Editing a minibinder against a Roseibium peptidoglycan transglycosylase

Target sequence: MTGSPRSNASLKRPLITTALDIESVKQWIAEHGHNDHDSSITFHVSETSLPRIAIDVLLLEDRQFFKHRGFEFRSIPRGFKRYYKVGKIGGISTIEQQLVRTIRNRRERKISRKLSEISLATLINFHFSKVAILLTYLNSVYFGPHMNGVDTASLVVFGKRAIELEDRESAFISCLLPTPMPRNVAKYLRNSGPITAYEHLFDQFLDDNPWWVSSMKTRIEVLNIARTKYSGLFSQASY

Starting binder sequence: MSALARKYARKAEELLAFAEEFRRHFGDYFDNEPDDDDDREMRRHLLLMREIFLDEARYLQEEAERHA

Predicted starting complex, target first:
């Protein structure tokens, strides 16, 4: 007969943080915040040594990732309150906000849910390193049908692990985050196997998926501009 | 003090500092009741967020004491 249930757990966690389900989010990050495949990526993943794919994701999604604590205060607007009160509060989502939304699988647009998301995004920064959060994000996010996690997407599309991607291949994979691969394109790759040049997909699917092809070309161009404009913002791992 | 207790204590101090920074940044919401219903709702949520930060800092302080 043990004297205290969960004597090795956080028995006094405040009801507010329990209601935010922080323990479930912490468990997910603890399970996915590392490279399960081999330890070689961990030798090259730190705040000062990032693989190209991680840099490309940060350039596209959250250039201030290493500087904020889960959200930026200015993303809660003061001068445009009416324009941001429904589902828009928090401005551009941080990596942490996107990760919390992914883990919780919640789609509500109420301000209370958005602020709960921001609060959890903040709290995980006081439990995990930025690198652990980033690795969890890269291992969890959706790139298209049956492609959750950046290594899975890289293997399906190019037959490579994410750390092995060439710069143009990294651009393609990272741009799948805002414009996930359509089901018919993913089915083609499953049947035909990995490709060497993603431009062939654009040529092949221009008629069937013109919006996807156009959006991907635009996003890759935006990323190429950001790579030049913000060169040196993140420190790339060297061989 | 154990290395784990020191880690919890440092994180608690960082979160308390963050909560104070948050309050200062939104001081106009915290210091005055807004006239607009939407702004009053925003103030209520900002106050709740700060309470969440302070509660977690208290949790981390308790964990530091447990492992001292």
């Amino acid at each position: 007969m043990t004297g205290s249930p969960r004597s090795n757990a956080s028995l006094k966690r405040p009801l507010i943080t329990t209601a935010l389900d922080i323990e479930s989010v912490k468990q997910w990050i603890a399970e996915h915040g590392h490279n399960d495949h081999d330890s070689s990526i961990t030798f090259h993943v730190s705040e000062t040594s990032l693989p190209r794919i991680a840099i490309d994701v940060l350039l596209l999604e959250d250039r201030q990732f290493f500087k904020h604590r889960g959200f930026e205060f200015r993303s809660i607007p003061r001068g445009f309150k009416r324009y941001y009160k429904v589902g828009k509060i928090g401005g551009i989502s941080t990596i942490e906000q996107q990760l919390v939304r992914t883990i919780r699988n919640r789609r509500e647009r109420k301000i209370s849910r958005k602020l709960s998301e921001i609060s959890l995004a903040t709290l995980i920064n006081f439990h995990f390193s930025k690198v652990a959060i980033l690795l969890t994000y890269l291992n969890s996010v959706y790139f298209g049908p049956h492609m959750n996690g950046v290594d899975t997407a890289s293997l399906v599309v190019f037959g490579k692990r994410a750390i092995e991607l060439e710069d143009r291949e990294s651009a393609f994979i990272s741009c799948l985050l805002p414009t996930p691969m359509p089901r018919n394109v993913a089915k083609y790759l499953r049947n035909s196997g990995p490709i060497t040049a993603y431009e062939h997909l654009f040529d092949q699917f221009l008629d069937d998926n013109p919006w996807w092809v156009s959006s991907m070309k635009t996003r890759i161009e935006v990323l190429n501009i950001a790579r030049t404009k913000y060169s040196g913002l993140f420190s790339q791992a060297s061989y | 003090m154990s290395a784990l207790a020191r880690k919890y204590a440092r994180k608690a101090e960082e979160l308390l500092a963050f909560a104070e920074e948050f309050r200062r940044h939104f001081g106009d919401y915290f210091d005055n009741e807004p006239d607009d219903d939407d702004d009053r709702e925003m103030r209520r949520h900002l106050l709740l967020m700060r309470e969440i930060f302070l509660d977690e800092a208290r949790y981390l302080q308790e964990e530091a004491e447990r492992h001292a």

The target was a biosynthetic peptidoglycan transglycosylase from Roseibium, and the 68-residue binder met it with two helices. The first lay across target Phe71, Phe73, Ile76 and Phe126, and the second ran along target Leu115, Ile118, Thr122 and Leu123. Around this largely hydrophobic site, target Arg13, Arg69 and Arg78 formed salt bridges with the binder. All structures and effects on binding described here were computed predictions, plausible guesses rather than measurements. Each mutant was compared with its parent, the best design up to that point.

Predicted affinity for the Glu14→Asn mutant stayed about the same. Binder Glu14 had paired with target Arg69 and rested against target Phe126. Asparagine kept only the latter contact, which suggested that the salt bridge contributed little. The parent was retained.

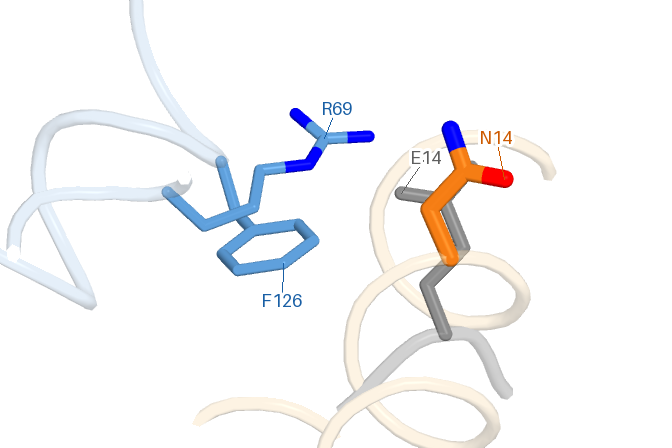
Binder Glu14→Asn, with the old side chain in gray, the new one in orange, and target Arg69 and Phe126 in blue. Only one of the repeated predictions is pictured each time, with dashes for its possible hydrogen bonds; some don't hold up in repeat predictions, and the text doesn't count them.

Given Met49→Tyr, the binder was expected to bind worse. Methionine had nestled against target Phe71, Leu115 and Ile118, whereas tyrosine reached only the last two. A rigid ring perhaps fitted this surface less well than a flexible chain. The edit was dropped.

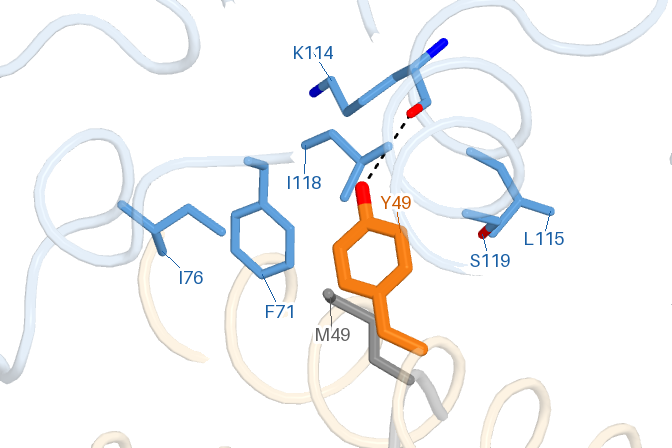
Binder Met49→Tyr with target Phe71, Leu115 and Ile118.

For predicted binding, Glu56→Trp was detrimental. Glutamate had formed a salt bridge with target Arg13 and a hydrogen bond with target His127. Tryptophan made neither, although it lay against target Ile22, Leu123 and His127. Added bulk without the hydrogen bond may have been a poor exchange, and the parent stayed.

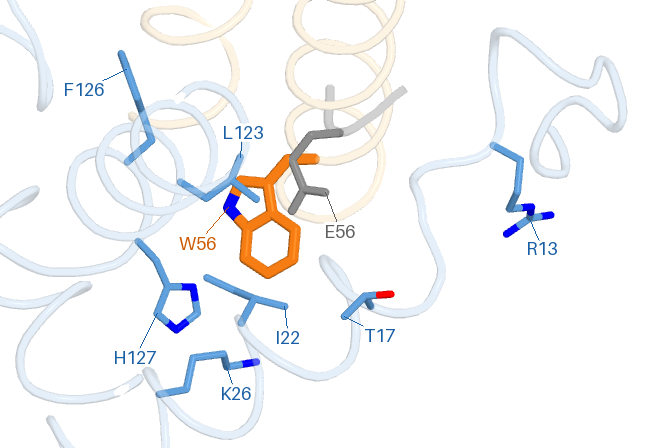
Binder Glu56→Trp with target Arg13, Ile22, Leu123 and His127.

Phe26→Ser was predicted to impair binding severely. The phenyl ring had covered target Phe73 and Ile76, while serine only grazed the isoleucine. A small polar side chain presumably left this greasy patch poorly buried. Phenylalanine was kept.

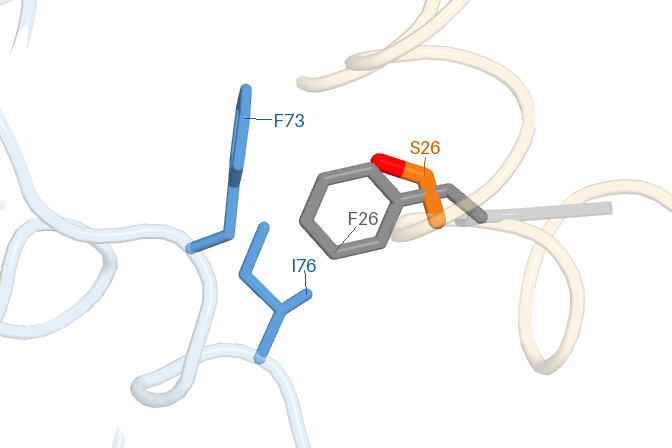
Binder Phe26→Ser with target Phe73 and Ile76.

Phe53→Tyr was evaluated next, and the mutant was predicted to bind more weakly than the parent. Both rings touched target Thr122, so the contacts did not explain the loss. The edit was set aside.

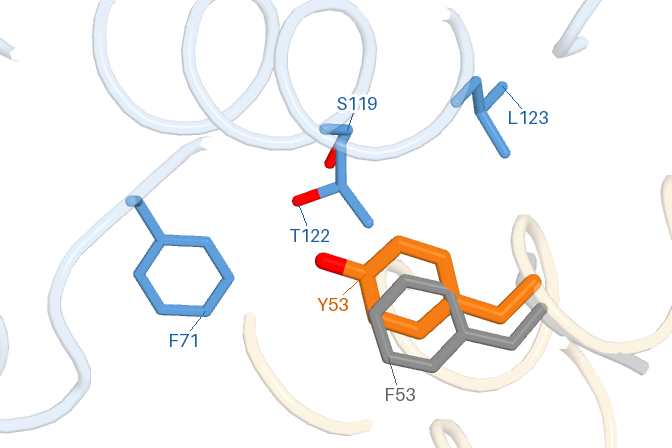
Binder Phe53→Tyr with target Phe71, Ser119, Thr122 and Leu123.

Computed affinity for the Phe53→Trp mutant went down. Beyond target Thr122, the indole reached target Phe71, Ser119 and Leu123 and hydrogen-bonded to the serine's backbone. Meanwhile, binder Met42 and Met49 lost touch with target Ile76 and Phe71, respectively. Together with the tyrosine result, this suggested that anything larger than phenylalanine fitted awkwardly here, despite any extra contacts. The parent was unchanged.

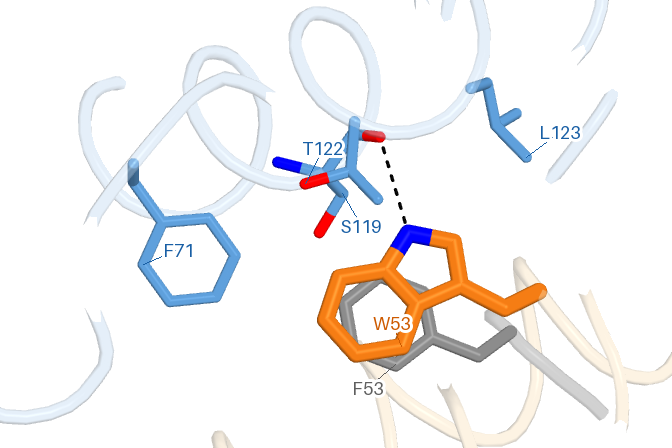
Binder Phe53→Trp with target Phe71, Ser119, Thr122 and Leu123.

With Lys11→Ile, the binder was expected to bind better. Both side chains leaned on target Phe126, but uncharged, branched isoleucine plausibly made a better partner for the ring. Elsewhere, binder Leu15 gained contact with target Leu123 and binder Phe26 with target Pro77, while binder Asp28 lost its salt bridge to target Arg78. This mutant became the parent.

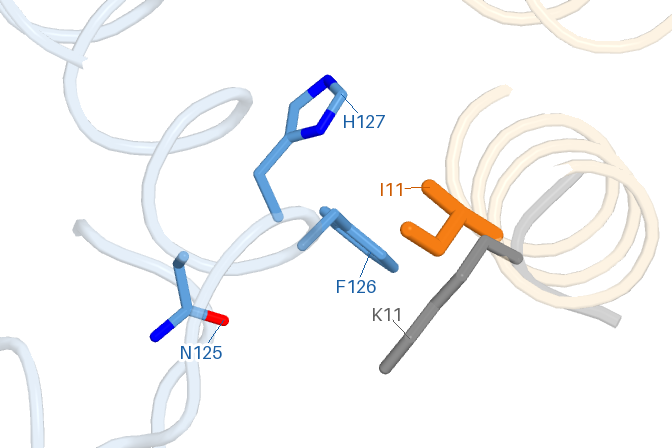
Binder Lys11→Ile with target Asn125, Phe126 and His127.

For modelled binding, Tyr59→Phe was roughly neutral. Tyrosine had touched target Leu11 and Arg13, and phenylalanine still met the arginine. The hydroxyl therefore seemed dispensable, but the edit was not carried forward.

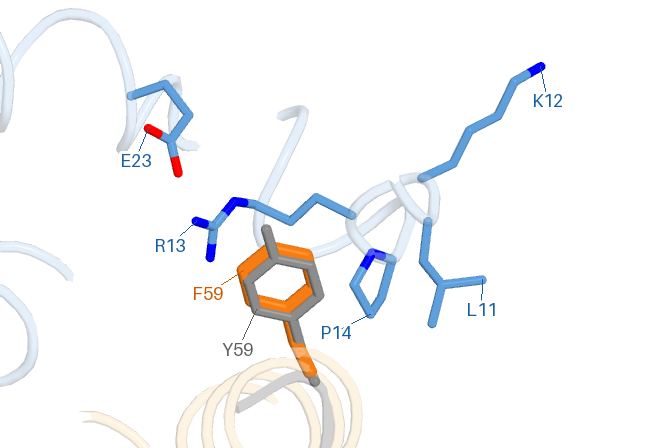
Binder Tyr59→Phe with target Leu11 and Arg13.

Met49→Phe greatly impaired predicted binding. In the parent, methionine had contacted target Leu115 and Ile118. The ring gave up the leucine and picked up target Phe71 and Ser119, while binder Leu15 and Phe26 lost their recently gained contacts. Both aromatic replacements had now fared worse, pointing to shape or rigidity as a likelier problem than tyrosine's hydroxyl. Methionine stayed.

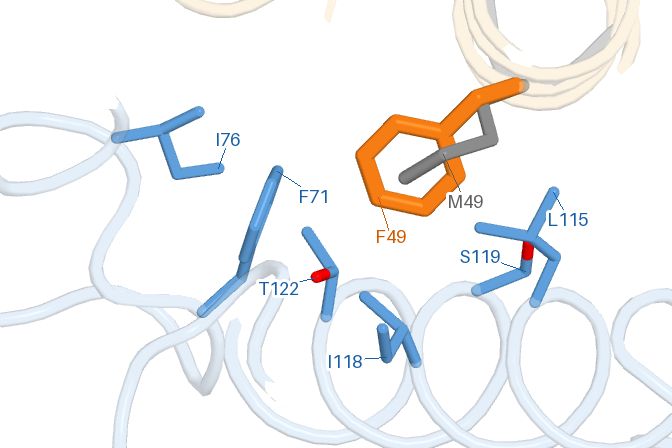
Binder Met49→Phe with target Phe71, Leu115, Ile118 and Ser119.

On evaluation, the Glu56→Tyr mutant was predicted to bind more strongly than the parent. Like tryptophan, tyrosine surrendered the salt bridge to target Arg13 and settled against target Ile22, Leu123 and His127. However, it preserved a hydrogen bond to the histidine, and this pairing of ring and polar tip probably made the difference. Farther away, binder Asp38 and Glu41 engaged target Tyr84 as contacts with target Arg78 fell away. This mutant, also carrying Ile11, became the parent.

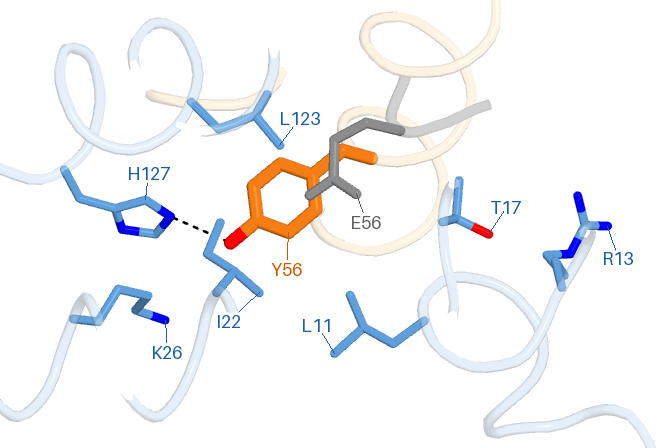
Binder Glu56→Tyr with target Arg13, Ile22, Leu123 and His127.

Predicted affinity for the Asp55→Gly mutant was essentially unchanged. Aspartate had only brushed target Pro14 and Thr17, and glycine made no lasting contact, so there was apparently little to lose. The parent was retained.

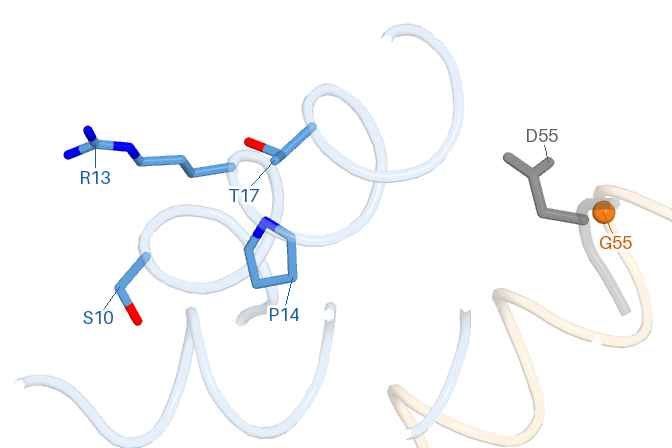
Binder Asp55→Gly with target Pro14 and Thr17.

Given Arg66→Gln, the binder was expected to bind much as before. Neither side chain consistently reached the target, which probably explained why removing the charge mattered so little. The edit was not kept.

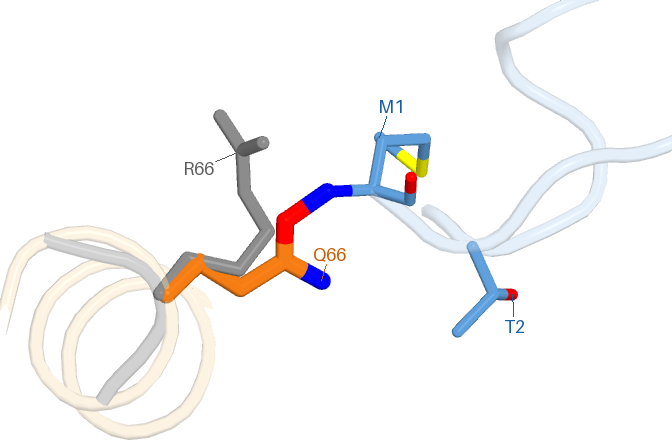
Binder Arg66→Gln with target Met1 and Thr2.

For computed binding, His25→Ile was strongly detrimental. Isoleucine touched target Phe73 as histidine had, but binder Glu21 and Phe22 both lost their hold on that ring, and binder Tyr29 lost a hydrogen bond to target Lys81. The flat imidazole may have supported a close arrangement that a branched side chain disturbed. Histidine remained.

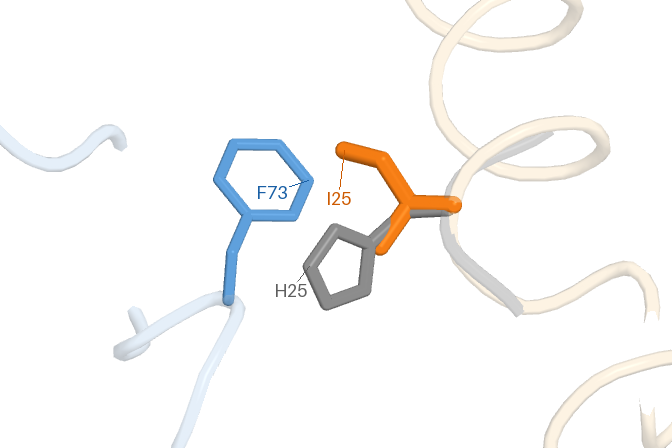
Binder His25→Ile with target Phe73.

Tyr59→Arg improved predicted binding. Its own contacts explained little, since tyrosine in this parent had only skimmed target Glu23 and arginine scarcely reached target Ala19. The benefit may have been indirect, because binder Glu51 gained a salt bridge to target Lys12 and binder Asp55 came to rest on target Leu15. The mutant became the parent.

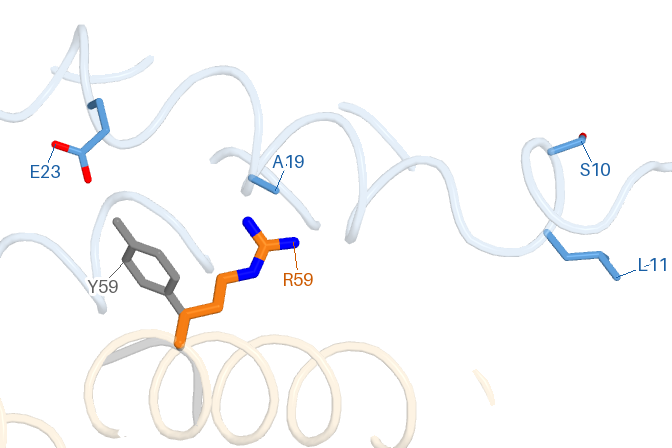
Binder Tyr59→Arg with target Ala19 and Glu23.

When Phe18→Met was evaluated, the mutant was predicted to bind far more weakly than the parent. Phenylalanine had sat among target Arg69, Phe71, Phe73, Thr122 and Phe126, and methionine no longer reached target Phe73 or Thr122. A broad ring seemed better able to span this aromatic cluster. The edit was discarded.

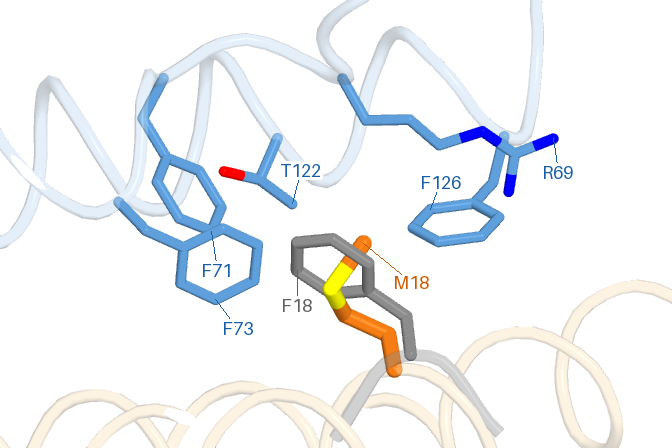
Binder Phe18→Met with target Arg69, Phe71, Phe73, Thr122 and Phe126.

The best design overall carried Lys11→Ile + Glu56→Tyr + Tyr59→Arg. It was predicted to bind far better than the starting binder, and its interface was modelled with confidence.

Final binder sequence: MSALARKYARIAEELLAFAEEFRRHFGDYFDNEPDDDDDREMRRHLLLMREIFLDYARRLQEEAERHA

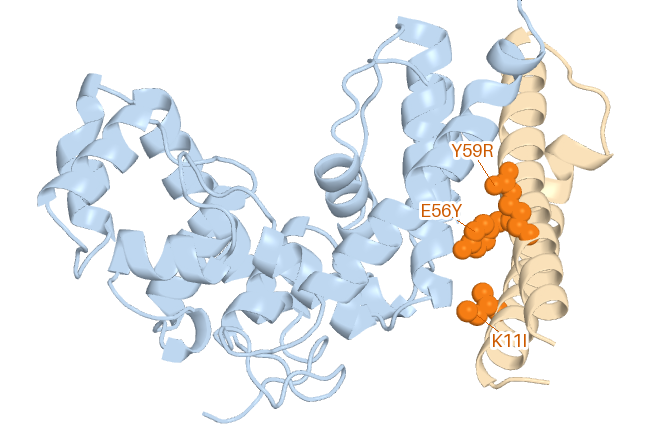
The final complex, with the target in pale blue, the binder in pale orange, and the side chains from Lys11→Ile + Glu56→Tyr + Tyr59→Arg as orange spheres.

Against this target, the predictions favored flat rings along the binder's first helix. Binder Phe18, His25 and Phe26 converged on target Phe73, and the replacement tried at each was very costly. Hydrophobic isoleucine was preferred to lysine at binder position 11, beside target Phe126. On the second helix, the predictions favored flexible methionine at 49, phenylalanine at 53, and tyrosine at 56, where a ring could both cover hydrophobic surface and hydrogen-bond to target His127. Arginine was preferred at binder position 59, though without a clear direct partner.

The changes to avoid were smaller or nonaromatic side chains at binder positions 18, 25 and 26, rings at 49, larger rings at 53, and tryptophan at 56. Removing the charge at binder position 14, 55 or 66 made little difference. Overall, predicted binding seemed to depend more on a well-fitted hydrophobic surface than on the original salt bridges or on sheer bulk.